A binder for this site must cover nonpolar side chains scattered across strands, loops and short helices, while accommodating the polar groups between them. The target is a TSP type-1 domain of mouse thrombospondin type-1 domain-containing protein 7B, and the binder is a 90-residue minibinder.

Target sequence: SYRWKPQKWSSCILVPESIRQGRTGTSEACGKGLQTRAVSCISDDNQSAEMTECLKQMNGMPPLVQECTIPCR

Starting binder: DRELEELADYAVAVFAEVHGIRDLRFVERYRVRDKNGNPYLLNVYYDLVEREYDAYLFNVRRRVLVAAHSARDLEELLNIIFDYFPVIPN

Co-folded model of the target and the binder:
Amino acid sequence: SYRWKPQKWSSCILVPESIRQGRTGTSEACGKGLQTRAVSCISDDNQSAEMTECLKQMNGMPPLVQECTIPCR
Amino acid sequence: DRELEELADYAVAVFAEVHGIRDLRFVERYRVRDKNGNPYLLNVYYDLVEREYDAYLFNVRRRVLVAAHSARDLEELLNIIFDYFPVIPN
């Protein structure tokens, strides 16, 4: 069988103000952002596999991009 | 809604930037749902460097990008997405 293997998340990358919900304060260097990671498919022996092998199992792919927050001071 | 479409577009842009995908041209957006009725945006782009279509699936309620897949043929790409996630058009 096969399983999804997510890599570590990237740093949080601030989103443009036009996309952000609500107001987070006066600083442009903090607030809502996005982080991303690579996700691969591996076999039971921890060998690389085709993505379609994991997709066939229909167990849902881990998120590739999600929201994060850069703390304001 | 317009804000969610902008977020999905930006999520793809961030993914592309971090992972070295340099030149995506937007092709189409579909509104789809899974078997439980959860709504998704399916964004399709053409990668001008690799000369293939890329599809990204964005879960609207969770505000996360949950799939990316590529194929040279658009019909093949859409069939993979619809068959294996699975999702259906609204």

All structures and binding outcomes here are computed, and none comes from an experiment. Each candidate is built on and compared with the baseline, the best design so far. Residues belong to the binder unless assigned to the target.

## Candidate 1: A11Y+V14Y+Y84T

In helix 1, Ala11 touches target Val65 and Val14 touches target Leu34. In helix 2, Tyr84 rests on target Leu55 and Lys56. Predicted affinity after these edits is greatly reduced. The complex cannot be modelled reliably, so the new contacts are unknown. Two tyrosines may overcrowd helix 1's binding face, but no single edit can be blamed.

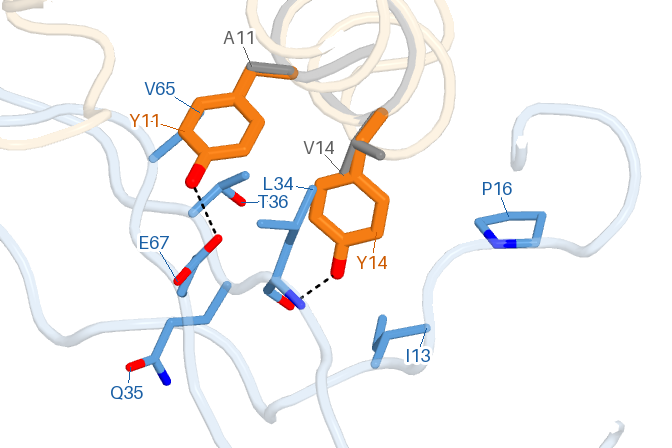
V14Y and A11Y near target Leu34, Thr36 and Val65, with the old binder laid onto the new pose (old side chains gray, new ones orange, target residues blue). Here and below, any dashes link polar atoms that lie close in one sampled model; the description keeps to bonds found in a majority of the models.

## Candidate 2: A11M

Ala11, which touches target Val65, now changes alone. The A11M variant is predicted to bind better and becomes the baseline. Met11 reaches target Leu34, Val65 and Gln66. Its flexible, nonpolar chain probably fills space that alanine leaves empty, outweighing contacts lost elsewhere.

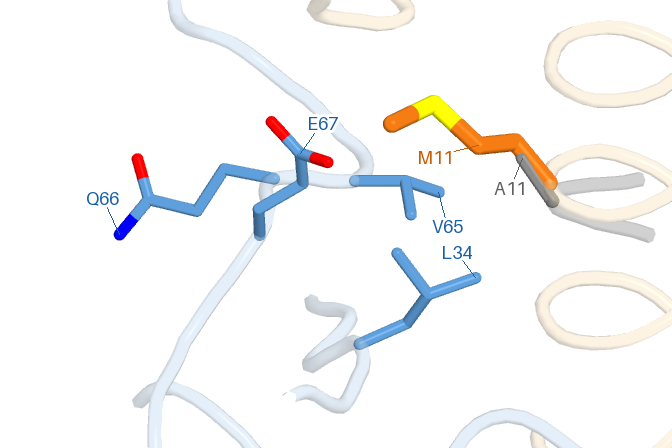
A11M with target Leu34, Val65, Gln66 and Glu67.

## Candidate 3: E6Y

Glu6, in helix 1, has no persistent target contact. The E6Y variant looks like a slightly better binder in the model and is carried forward. Tyr6 lies against target Ser18 and Ile19. This added packing may be partly offset by the loss of Tyr10's hydrogen bond to the backbone of target Leu14.

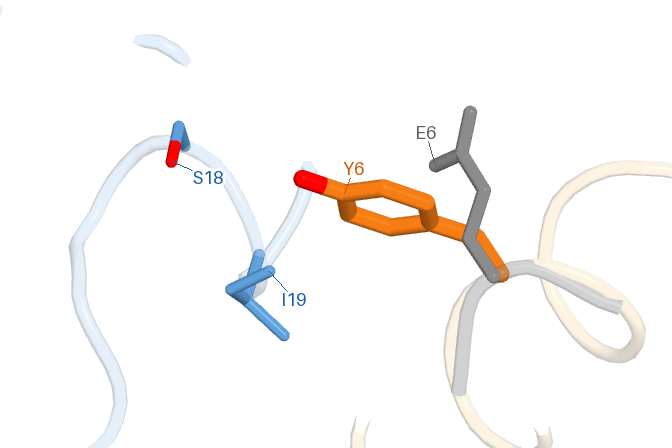
E6Y with target Ser18 and Ile19.

## Candidate 4: H19F

His19, in helix 1, hydrogen-bonds to target Thr36 and contacts target Arg37 and Ala38. Computed affinity after H19F falls sharply. Phe19 keeps the packing but cannot form the bond, suggesting that this spot prefers histidine's smaller, polar ring.

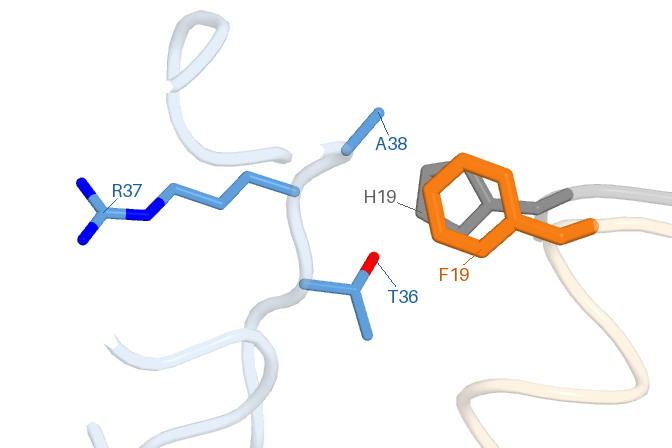
H19F with target Thr36, Arg37 and Ala38.

## Candidate 5: M11F+H19Y+A67I

Met11 contacts target Leu34, Val65 and Gln66, His19 bonds to target Thr36, and Ala67 in strand 4 grazes target Met61 and Leu64. The variant is predicted to bind worse. Phe11 loses target Gln66, Tyr19 bonds instead to the backbone of target Ala38, and Ile67 meets target Met51 and Leu64. The bulkier rings may cost more than the strand gains.

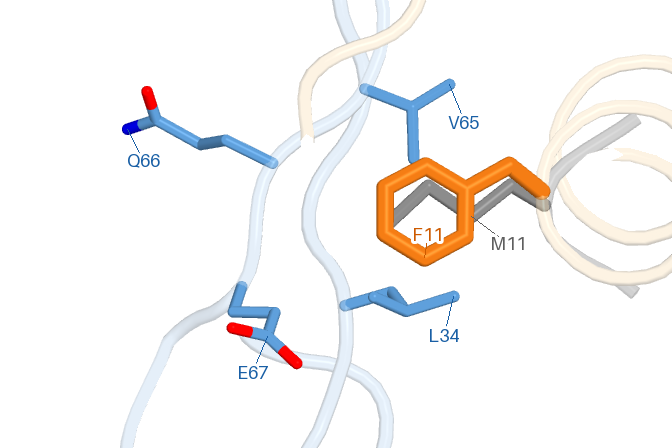
M11F with target Leu34, Val65 and Gln66.

## Candidate 6: R51G+V64T+H69M

Arg51, in strand 3, has no regular target partner. In strand 4, Val64 touches target Pro63 and Gln66, and His69 touches target Leu55. The modelled variant looks neither better nor worse than the baseline. Gly51 remains unengaged, Thr64 loses target Gln66 and Met69 adds target Thr52, so gains and losses may cancel.

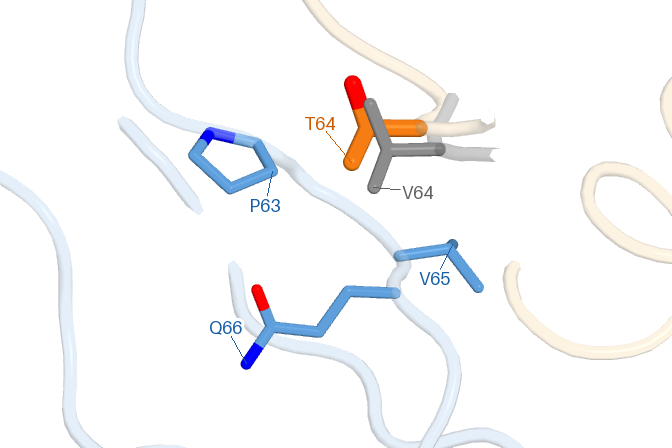
V64T with target Pro63, Val65 and Gln66.

## Candidate 7: M11Q+F15Y+A68Y

Met11 spans target Leu34, Val65 and Gln66, while Phe15, a helical turn away, covers target Thr36, Leu64 and Val65. Ala68, in strand 4, skims target Met51, Met61 and Leu64. Expected affinity after these edits is reduced. Gln11 retains only target Val65, Tyr15 loses that residue, and Tyr68 stays marginal. Added polarity probably suits this largely nonpolar patch poorly.

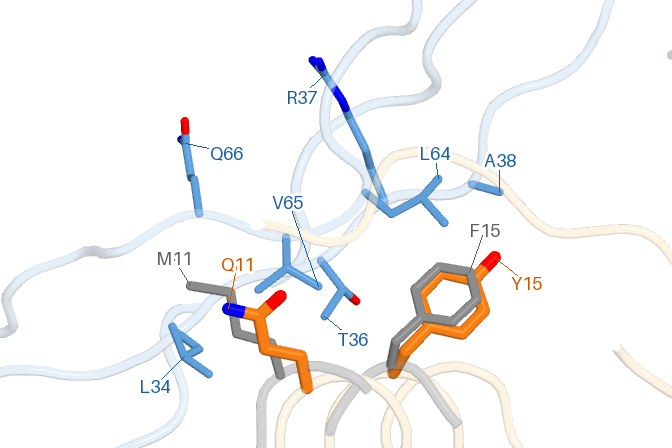
F15Y and M11Q with target Leu34, Thr36, Leu64 and Val65.

## Candidate 8: L48V+A67L+Y84F

Loop residue Leu48 has no lasting target contact, Ala67 brushes target Met61 and Leu64, and Tyr84 lies on target Leu55 and Lys56. The variant is predicted to bind slightly better, and all three edits enter the baseline. Leu67 reaches target Trp4 and Met51, Phe84 adds target Thr52, and Val48 remains unengaged. Tyr40 and Val66 also meet target Met61. Broader nonpolar coverage is a plausible cause, though the edits' contributions cannot be separated.

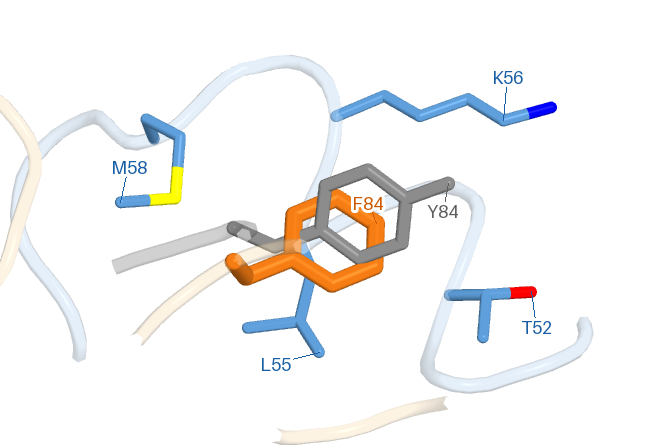
Y84F with target Thr52, Leu55, Lys56 and Met58.

## Candidate 9: D23G

Asp23 sits in a loop away from the target. The D23G variant looks equivalent to the baseline in the prediction. Gly23 also makes no stable contact, which probably explains the result.

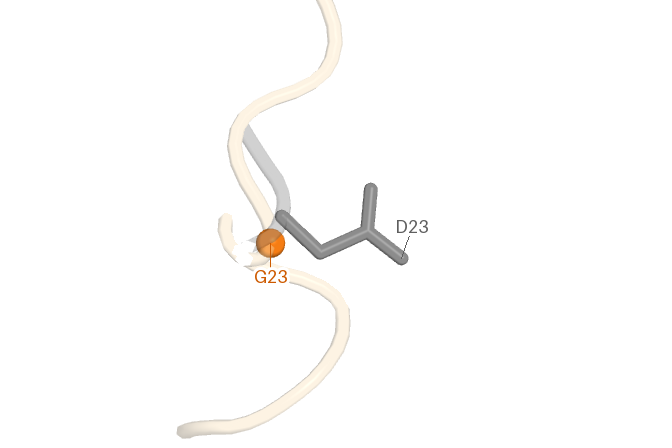
D23G, with no target residue near enough to draw.

## Candidate 10: Y6R

In the current baseline, Tyr6 no longer holds a consistent target contact. Predicted affinity after Y6R is essentially unchanged. Arg6 finds no partner either, suggesting that this position now contributes little.

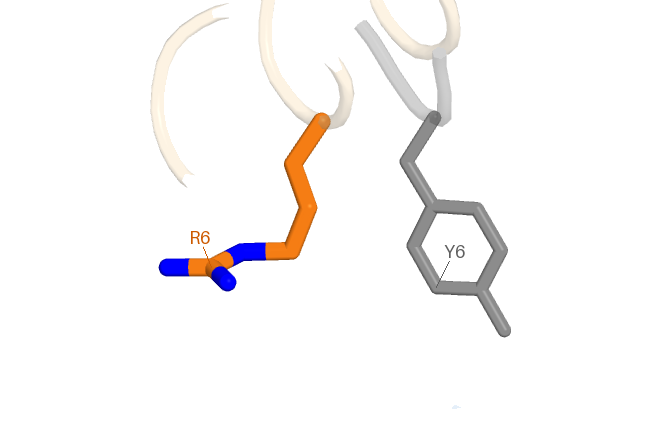
Y6R, with no target residue close enough to show.

## Candidate 11: L65F

Leu65, in strand 4, forms backbone hydrogen bonds with target Leu64 and Val65 and leans on the latter. The L65F variant is predicted to bind worse. Phe65 preserves these contacts, but Phe15 loses target Leu64, Tyr40 loses target Met61, and His19's bond shifts from target Thr36 to the backbone of target Ala38. The bulky ring may disturb the surrounding fit.

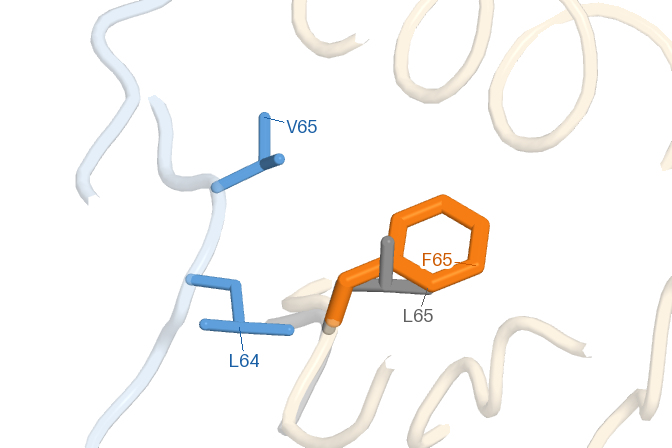
L65F with target Leu64 and Val65.

## Candidate 12: E3S

Glu3, early in helix 1, does not reliably touch the target. The modelled E3S variant looks like neither a better nor a worse binder. Ser3 is equally unengaged, so the charge here seems dispensable.

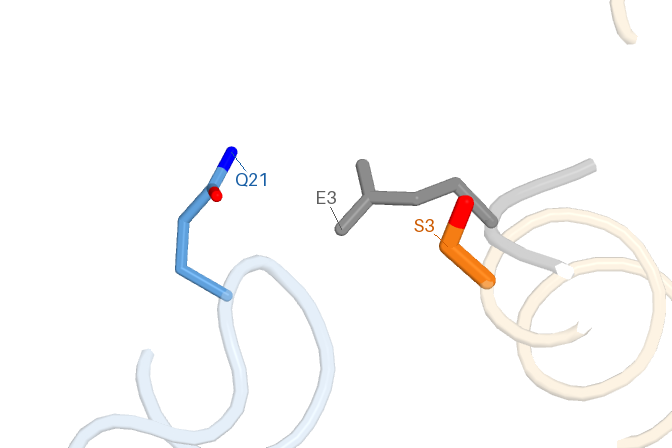
E3S with target Gln21.

## Candidate 13: A68L

Ala68 only grazes target Leu64. Computed affinity after A68L stays about the same. Leu68 makes the same glancing contact, so its extra bulk apparently covers little additional target surface.

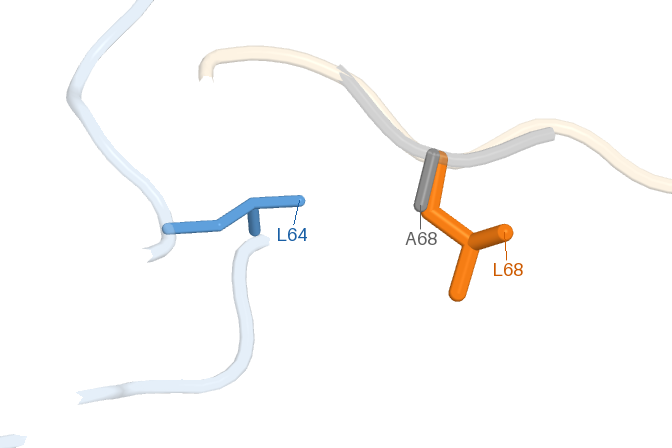
A68L with target Leu64.

## Candidate 14: V18Y+V64I+L65E

Val18, in helix 1, skims target Ile13 and Thr36. Val64 touches target Pro63 and Gln66, and Leu65 pairs with target Leu64 and Val65. The variant is expected to bind about as well as the baseline. Tyr18 reaches target Ser10 and Thr36, Ile64 keeps valine's partners, and His19 loses its bond to target Thr36. Glu65 preserves the strand pairing, probably because those bonds use backbone atoms.

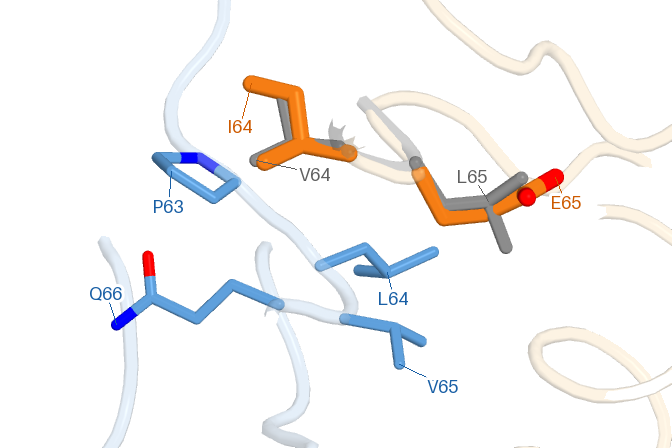
L65E and V64I with target Pro63, Leu64, Val65 and Gln66.

## Candidate 15: V14F+H19L+F84M

Val14 touches target Leu34, His19 engages target Thr36 through Ala38, and Phe84 covers target Thr52, Leu55 and Lys56. In the model, this variant looks like a worse binder. Phe14 adds target Ile13, Gln35, Thr36 and Val65, Met84 trades target Thr52 for target Met58, and Leu19 disengages. Losing histidine is a plausible cause, given H19F, although crowding by Phe14 could contribute.

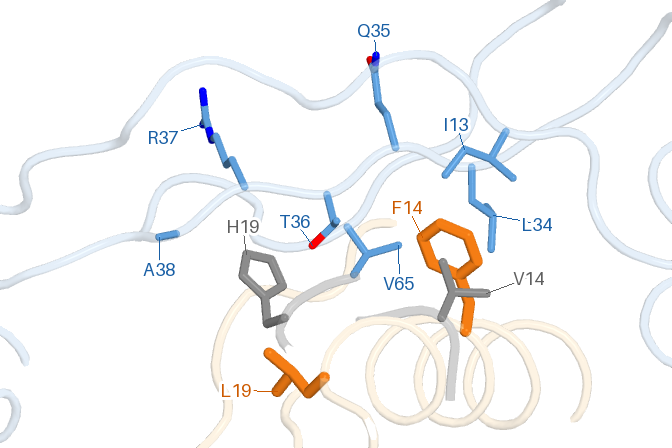
V14F and H19L with target Ile13, Leu34, Thr36, Arg37 and Val65.

## Candidate 16: Y6R+H69M+F84K

Tyr6 has no regular partner, His69 touches target Met51, and Phe84 rests on target Thr52, Leu55 and Lys56. Predicted affinity after these edits is about unchanged. Arg6 stays free, Met69 adds target Leu55, and Lys84 contacts only target Met58. The methionine may replace some of the lost ring's packing.

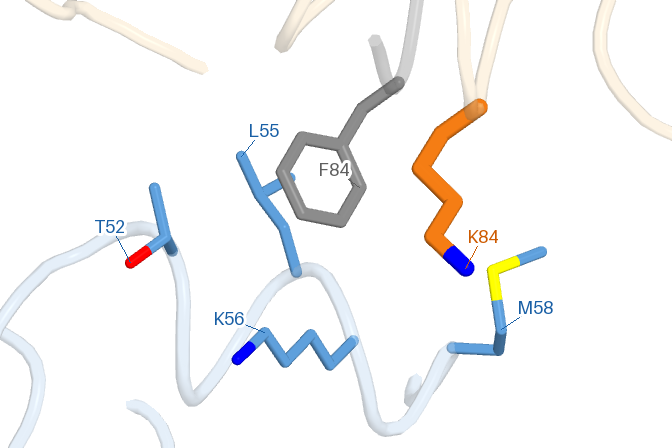
F84K with target Thr52, Leu55, Lys56 and Met58.

## Candidate 17: K35Y

Lys35, in a loop, lies against target Met58. The K35Y variant is predicted to bind about as well. Tyr35 gives up that contact, which therefore seems to matter little.

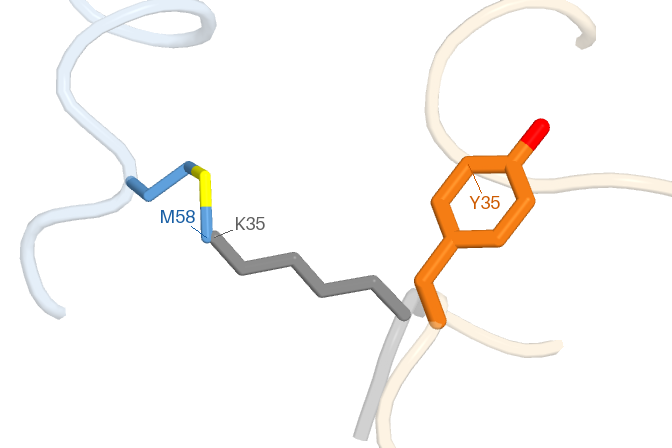
K35Y with target Met58.

## Candidate 18: F84K

Phe84, against target Thr52, Leu55 and Lys56, now changes alone. The modelled F84K variant looks no better or worse than the baseline. Lys84 contacts target Leu55, Lys56 and Met58, perhaps using its aliphatic stem in place of the ring. His19's bond to target Thr36 disappears without a net penalty, so that bond alone may not explain the preference for histidine.

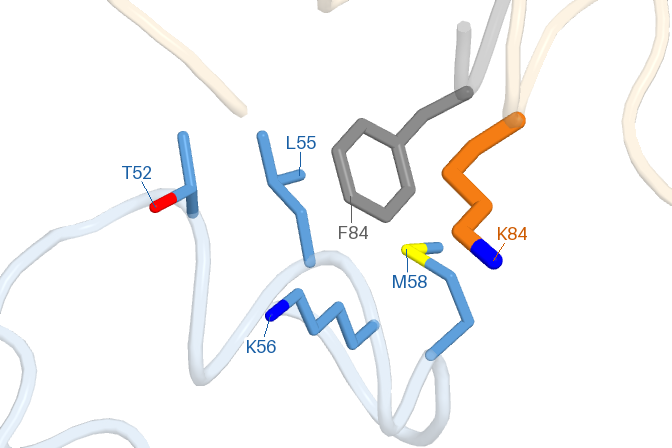
F84K beside target Thr52, Leu55, Lys56 and Met58.

## The resulting design

The best design overall is candidate 8, which carries E6Y+A11M+L48V+A67L+Y84F. It is predicted to bind far better than the start, with a confidently modelled interface.

Final binder: DRELEYLADYMVAVFAEVHGIRDLRFVERYRVRDKNGNPYLLNVYYDVVEREYDAYLFNVRRRVLVLAHSARDLEELLNIIFDFFPVIPN

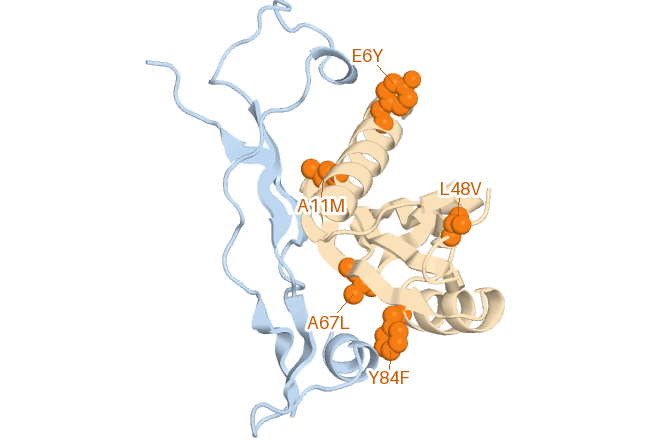
The final complex, with the target pale blue, the binder pale orange and side chains that differ from the start as orange spheres.

The predictions favor an interface carried by helix 1 and strand 4. On the helix, Tyr10, Met11, Val14 and Phe15 cover the target's nonpolar surface around Leu34, Leu64 and Val65. Single edits most clearly support a flexible, nonpolar methionine at position 11 and a compact, polar histidine at 19. On the strand, position 65 pairs with the target backbone, and leucine serves better there than phenylalanine. Leu67 and Phe84 extend the nonpolar coverage, though their slight benefit appears only in a combined edit and lysine is tolerated at 84. The single edits tried at positions 3, 23, 35 and 68 change little.

The predictions argue against replacing His19 or putting a bulky ring at 65. Less certainly, because the edits come in groups, they also disfavor aromatic rings at 11 and 14 and added polarity at 11 and 15.